A tryptophan in a surface loop is the most distinctive residue of this site on a putative amidase domain-containing protein from Bacillota. The binder is a helical minibinder of 90 residues. Every structure and every change in binding described here comes from computation, and none has been measured.

Target: MLKETGYRRKDALLYAKQWALSRNPRYLDFENMGGDCTNFASQCIYAGSGVMNYTPTTGWYYNSGWDRTPSWTGVEYLYKFLVGNRSVGPYAVETEEAGAQPGDIVQLGNADGFYHSPVIVYVSPGHIFVAAHTYDAYMRPLDSYIYEKARFLHIQGVRSW

Starting binder: MSEEEMEKFDPEKMFKQFDEYLKKKYGKERVESMSDEELLEAAAEFIKMMFRAFADSPGNRTYAELARNDAARTRYAEYLARYYKERRRR

Predicted complex (target, then binder):
């Protein structure tokens, strides 16, 4: 039976601080292959979760660049995994900006779709700050990005066996 | 996709990832005996696995094309297989 555990926001934030302006050699750098922003977001979420979902294709795991699920590095695939996950791993709900907390993900989009997955690292009234790869940033104001739409993924918890 | 465009994907990075993929999937000794045809087929599958996450990337049509287009993948697989053979000839 799956058990529910908390998402360790402190661990996600420590990971973000350590790696926002560098690259963890455990993971391939996708900057010149489609973008590294979602890879970095997944790494932060994993630091706060401690578990992956190894379901082939539709799960959320990273063993190597050629052995990972699309959700680990793809903006839309990560969204679908997090909001749809009823099995092992982290899961989220879409929330309004006011419900977003440090350790959550904000995704940014335009008329063609969502293309960026910053990690929220600080929240104050009316202000959200993020960490991201490509371009690398730590404590960057969310409103300094140019985007047409945003969605906030509030990570509610983690399931494990 | 031209060879100049393919070189922008950091061929050394791709070589190292492809080498690891081959050795994990087939074993080190088996990789040394793979035919050109076997290498090409393996390269095509490797590229599919590497790029499928980017199939719907709105700001980067080149990577979406590699995720979705068989001809583009075949062209890159031919390049990668040749690059791999040249790099390992010692």
């Amino acid at each position: 039976m799956l058990k529910e555990t908390g998402y360790r926001r402190k661990d996600a934030l420590l990971y973000a601080k350590q790696w926002a302006l560098s690259r963890n050699p455990r993971y391939l750098d996708f900057e010149n292959m489609g973008g590294d922003c979602t890879n970095f977001a997944s790494q932060c979420i994993y630091a706060g979760s401690g578990v992956m979902n190894y379901t082939p294709t539709t799960g959320w795991y990273y063993n190597s660049g050629w052995d990972r699920t699309p959700s680990w590095t793809g903006v839309e695939y990560l969204y679908k995994f997090l909001v749809g996950n009823r099995s092992v791993g982290p899961y989220a709900v879409e929330t309004e900006e006011a419900g977003a907390q440090p350790g959550d993900i904000v995704q940014l989009g335009n008329a063609d779709g969502f293309y960026h997955s910053p990690v929220i690292v600080y929240v104050s009234p009316g202000h959200i700050f993020v960490a991201a790869h490509t371009y690398d940033a730590y404590m960057r104001p969310l409103d300094s990005y140019i985007y047409e739409k945003a969605r906030f993924l509030h990570i509610q918890g983690v399931r494990s066996w | 996709m031209s060879e100049e465009e393919m070189e922008k994907f950091d061929p050394e990075k791709m070589f190292k990832q492809f080498d690891e993929y081959l050795k994990k999937k087939y074993g080190k000794e088996r990789v040394e005996s793979m035919s050109d045809e076997e290498l090409l087929e393996a390269a095509a599958e490797f590229i599919k696995m590497m790029f499928r996450a980017f199939a719907d990337s709105p700001g980067n049509r080149t990577y979406a094309e590699l995720a979705r287009n068989d001809a583009a993948r075949t062209r890159y697989a031919e390049y990668l297989a040749r690059y791999y053979k040249e790099r390992r000839r010692r």

The site is mostly loops. In the starting model, the target's Trp66 is surrounded by binder Gln17, Tyr21, Lys24, Phe46 and Met50, and its Met33 by binder Met14, Met50, Phe51, Phe54 and Tyr63. A binder loop lies across the target's helical Pro70 and Thr73 and reaches Tyr115. All replacements are in the binder.

Relative to the starting design, Ser57Asn is predicted to weaken the association with the target greatly. Ser57 is a loop residue with no steady target contact, and the mutant cannot be placed on the target with confidence. The larger amide may disturb the loop in this sequence, but no lost contact explains the result.

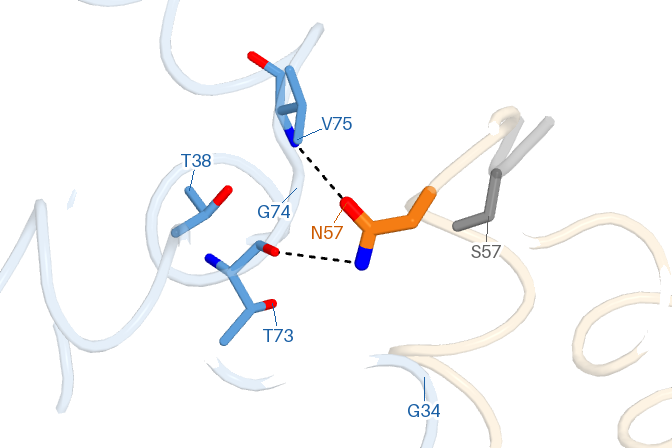
Ser57Asn near target Gly34, Thr73 and Gly74, with the old side chain gray, the new one orange and target residues blue. These views use one predicted model apiece and draw its polar contacts as dashes; some don't hold up in repeat predictions, and the text doesn't count them.

Phe9Leu is expected to leave binding about unchanged. In the first helix, either side chain only grazes target Asn32, so the aromatic ring seems to offer little over leucine here. The starting design stays in place.

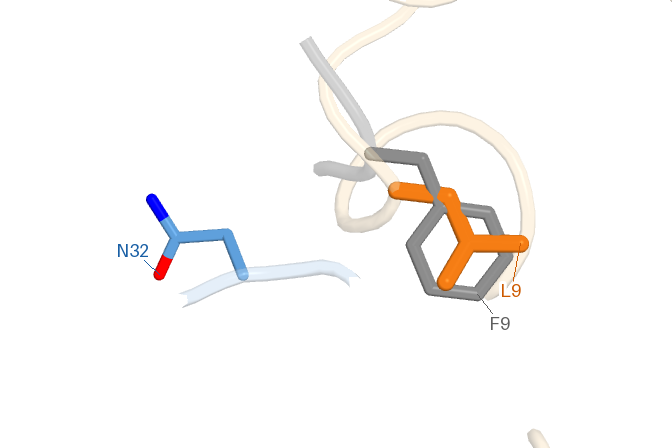
Phe9Leu beside target Asn32.

Met49Arg+Gly59Glu is a large predicted loss for binding. In the fourth helix, Met49 only brushes target Gly65, Trp66 and Arg68, whereas the arginine rests against Trp66. The loop glutamate reaches target Tyr115, where glycine had no steady contact. However, binder Arg52 loses its hydrogen bond to the backbone of target Arg68. A positive charge near Arg68 or the loss of a flexible glycine could be responsible, and the new contacts evidently do not compensate.

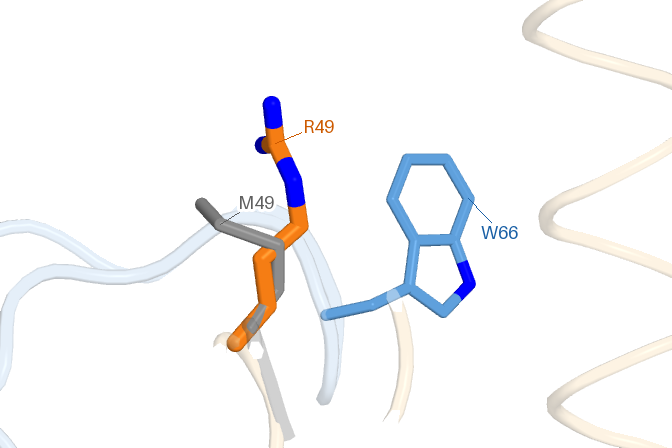
Met49Arg beside target Trp66.

Once Lys24Arg+Pro58Ala is in the sequence, modelled affinity is much lower. Lys24, in the second helix, lay against target Trp66, and Pro58 against Asp112 and Tyr115. The mutant has no reliable bound structure. Proline both stiffens a loop and offers a nonpolar ring, so it is a plausible thing to miss, but the two replacements cannot be separated.

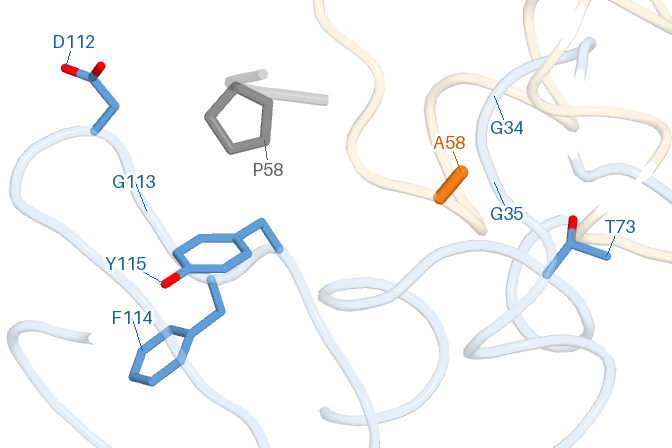
Pro58Ala, laid onto the earlier design's pose, near target Asp112, Phe114 and Tyr115.

Following Lys13Ala+Phe54Leu, the binder is predicted to bind far more weakly. Alanine in the second helix gives up the lysine's hydrogen bond to the backbone of target Asp29 and hardly reaches Leu28. Leucine in the loop keeps the phenylalanine's contacts with target Phe30 and Met33 but loses Gly34 and Thr73. Binder Ala53 also leaves Thr73, and Pro58 leaves Asp112, while Lys8 and Phe9 gain contacts around target Asn32. The smaller side chains may let the binder shift toward its first helix at the loop's expense.

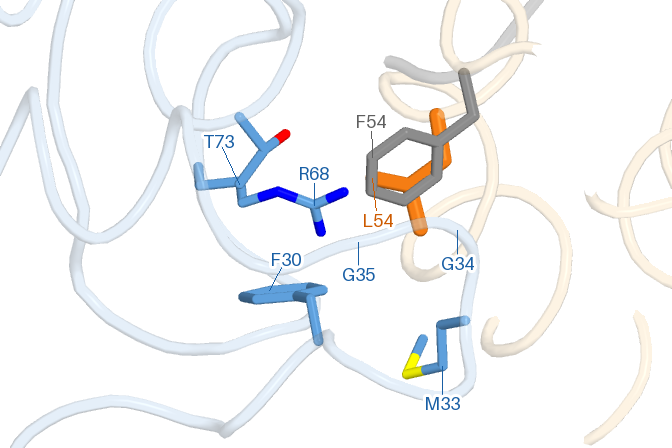
Phe54Leu among target Phe30, Met33, Gly34 and Thr73.

Against the best design so far, still the starting one, Arg52Lys+Asp56Asn is predicted to make a much poorer binder. In the loop, Arg52 bonded to the backbone of target Arg68 and lay on Pro70, while Asp56 skimmed Tyr77. No trustworthy pose emerges. Both replacements look conservative, yet lysine lacks arginine's flat, multiple-donor tip, and asparagine removes a charge. Either could matter.

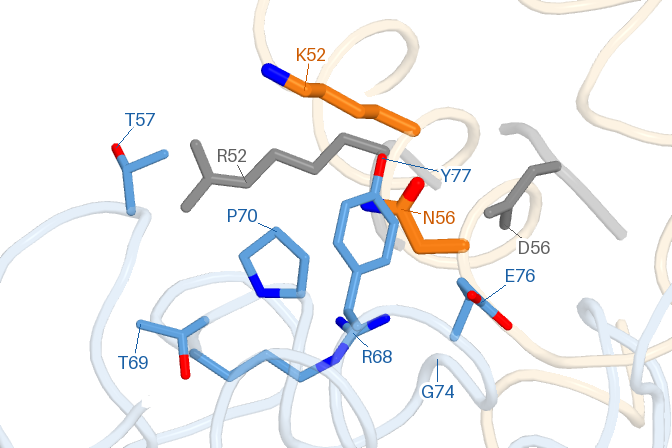
Arg52Lys+Asp56Asn, laid onto the earlier design's pose, near target Arg68, Pro70 and Tyr77.

Relative to the best design so far, Tyr21Phe sharply weakens the computed association. Both rings sit against target Trp66 from the second helix, and the deleted hydroxyl had no evident hydrogen bond to the target. The contacts do not account for this loss.

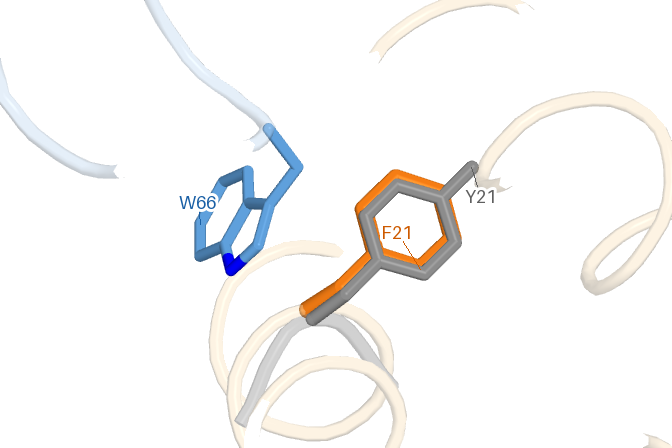
Tyr21Phe beside target Trp66.

The expectation for Tyr21Leu+Tyr63Gln is much weaker binding. The pair removes one ring from target Trp66 and another, in the fifth helix, that covered Asn32, Met33 and Gly34 and bonded to the Asn32 backbone. The mutant's position on the target is uncertain, and neither replacement can be singled out.

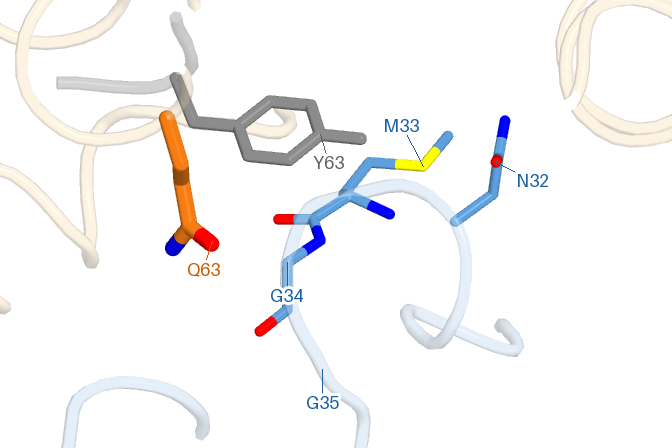
Tyr63Gln near target Asn32, Met33 and Gly34.

Phe46Met+Met50Gln is a heavy loss for modelled binding, with no dependable pose. Both positions are in the fourth helix. Phe46 lay against target Trp66, while Met50 spanned Met33, Gly65 and Trp66 and bonded through its backbone to Arg68. Trading a ring for a flexible chain, and a nonpolar chain for an amide, probably suits this greasy patch poorly.

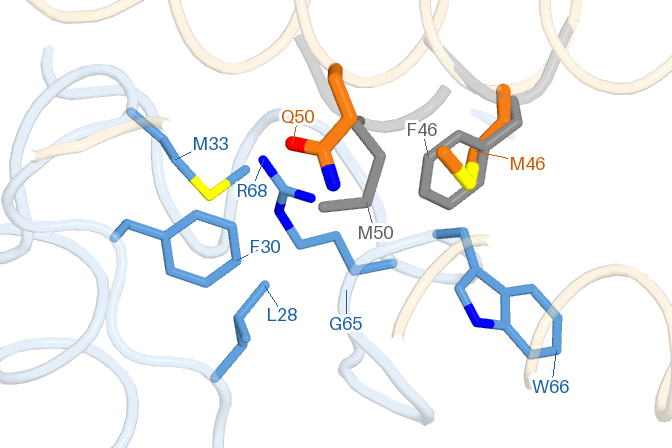
Phe46Met+Met50Gln, laid onto the earlier design's pose, near target Met33, Gly65, Trp66 and Arg68.

With Ala53Ser in the sequence, predicted affinity is higher. Serine keeps the alanine's packing against target Pro70 and Thr73 and adds hydrogen bonds to Arg68, Thr73 and the Pro70 backbone. A hydroxyl appears small enough to fit here while satisfying polar groups that a methyl cannot. This mutant becomes the best design so far.

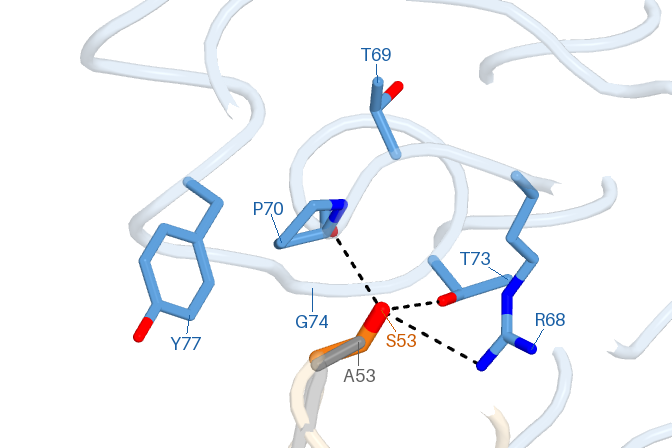
Ala53Ser among target Arg68, Pro70 and Thr73.

Following Tyr21Phe+Gly59Glu, the Ser53 design is expected to bind much more weakly. Tyr21 lay on target Trp66 and Gly59 had no steady contact, but the mutant's contacts cannot be read because its placement is unreliable. Each replacement has already appeared in a poor mutant, so the cause remains ambiguous.

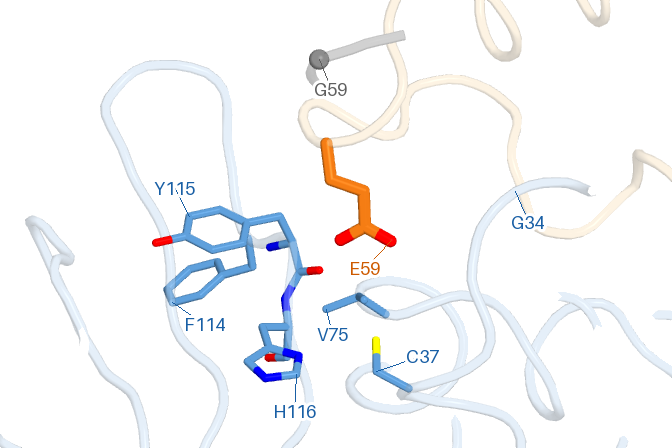
Gly59Glu, laid onto the earlier design's pose, near target Phe114, Tyr115 and His116.

Against the best design so far, Arg52Thr+Asp56Phe is computed to leave a far poorer binder. Threonine keeps target Pro70 but loses the bond to the Arg68 backbone. Phenylalanine settles against Tyr77, and binder Gln17 gains packing on Trp66. As with Arg52Lys+Asp56Asn, the loop may miss its arginine, its aspartate or both, and extra nonpolar contact does not make up the difference.

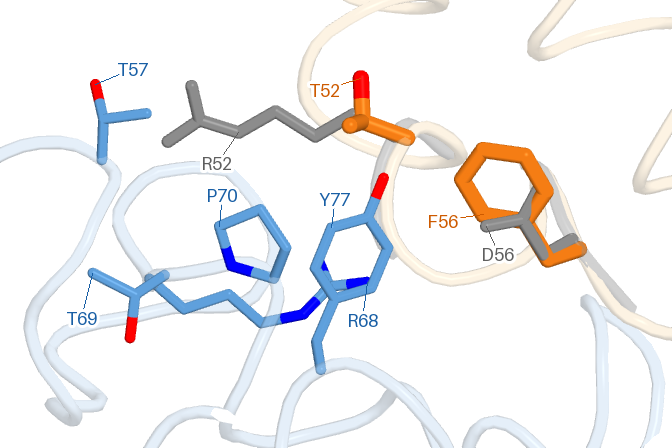
Arg52Thr+Asp56Phe near target Arg68, Pro70 and Tyr77.

Relative to the Ser53 design, Tyr21Phe+Ser57Asn greatly weakens the predicted association. It alters a ring on target Trp66 and a loop residue without steady contact, and it yields no convincing pose. This agrees with each replacement's result alone, though the mechanism is unclear.

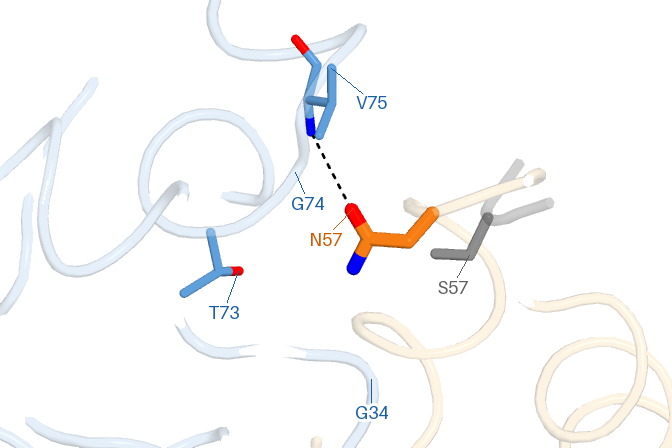
Ser57Asn near target Gly34, Thr73 and Gly74.

Ala44Val+Tyr63Ala is expected to strengthen binding. Position 44, in the fourth helix, has no steady target contact before or after. Ala63 gives up the tyrosine's bond to the target's Asn32 backbone and only grazes Met33 and Gly34. Binder Phe9 now packs against Asn32 and Met33, and Met49 against Trp66, while Lys13 and Met14 leave Met33 and Ser53 loses its bond to the Pro70 backbone. Removing the bulky ring may let the binder reseat, or valine may improve its internal packing. Both replacements are carried forward with Ser53.

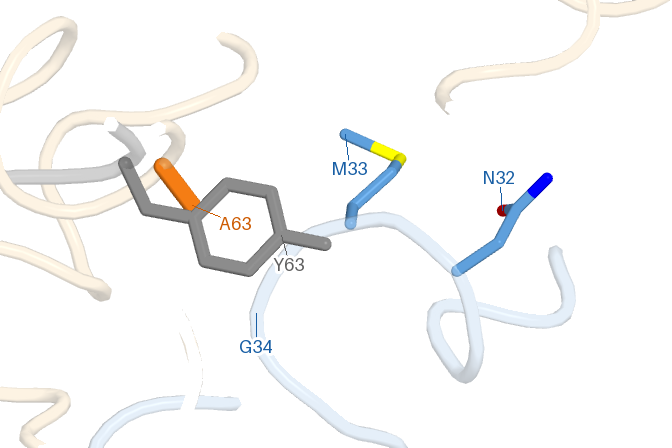
Tyr63Ala near target Asn32, Met33 and Gly34.

On this new background, Tyr21Phe+Ser57Asn is predicted to be roughly binding-neutral and is not kept. Phe21 stays against target Trp66. Ser57 now bonds to the backbone of target Gly34, and asparagine does the same. The reseated interface may be more forgiving, and the earlier losses evidently reflect no fixed need for tyrosine or serine.

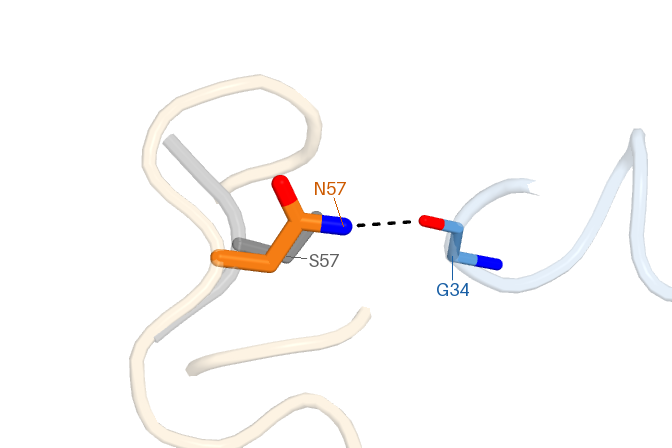
Ser57Asn beside target Gly34.

The best design overall carries Ala44Val+Ala53Ser+Tyr63Ala. It is predicted to bind far better than the starting design, with a confidently modelled interface.

Final binder: MSEEEMEKFDPEKMFKQFDEYLKKKYGKERVESMSDEELLEAAVEFIKMMFRSFADSPGNRTAAELARNDAARTRYAEYLARYYKERRRR

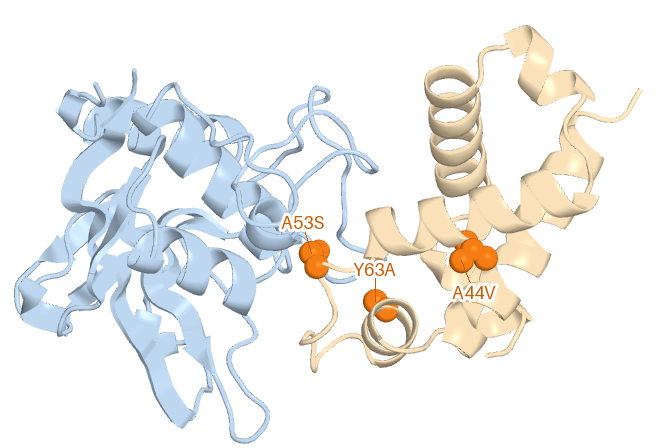
The whole final complex, with the target pale blue, the binder pale orange and side chains that differ from the start as orange spheres.

The predictions favor nonpolar cover over the target's Trp66 and Met33. Binder Phe46, Met49, Met50 and an aromatic ring at position 21 surround Trp66, while Phe9, Met50, Phe51 and Phe54 meet Met33. The clearest single preference is a small hydroxyl side chain at binder position 53, bonding to target Arg68 and Thr73. The target's loop backbone also offers hydrogen bonds: Asp29 to binder Lys13, Met33 to Asn60, and Gly34 to serine or asparagine at 57. Position 63 can be small, at least alongside Val44.

On the evidence of paired replacements only, the predictions argue against shrinking Lys13 and Phe54, making positions 49 and 50 polar, or disturbing loop residues Arg52, Asp56, Pro58 and Gly59. They also caution against counting on an added contact alone, or assuming that a replacement behaves the same once the surrounding sequence changes.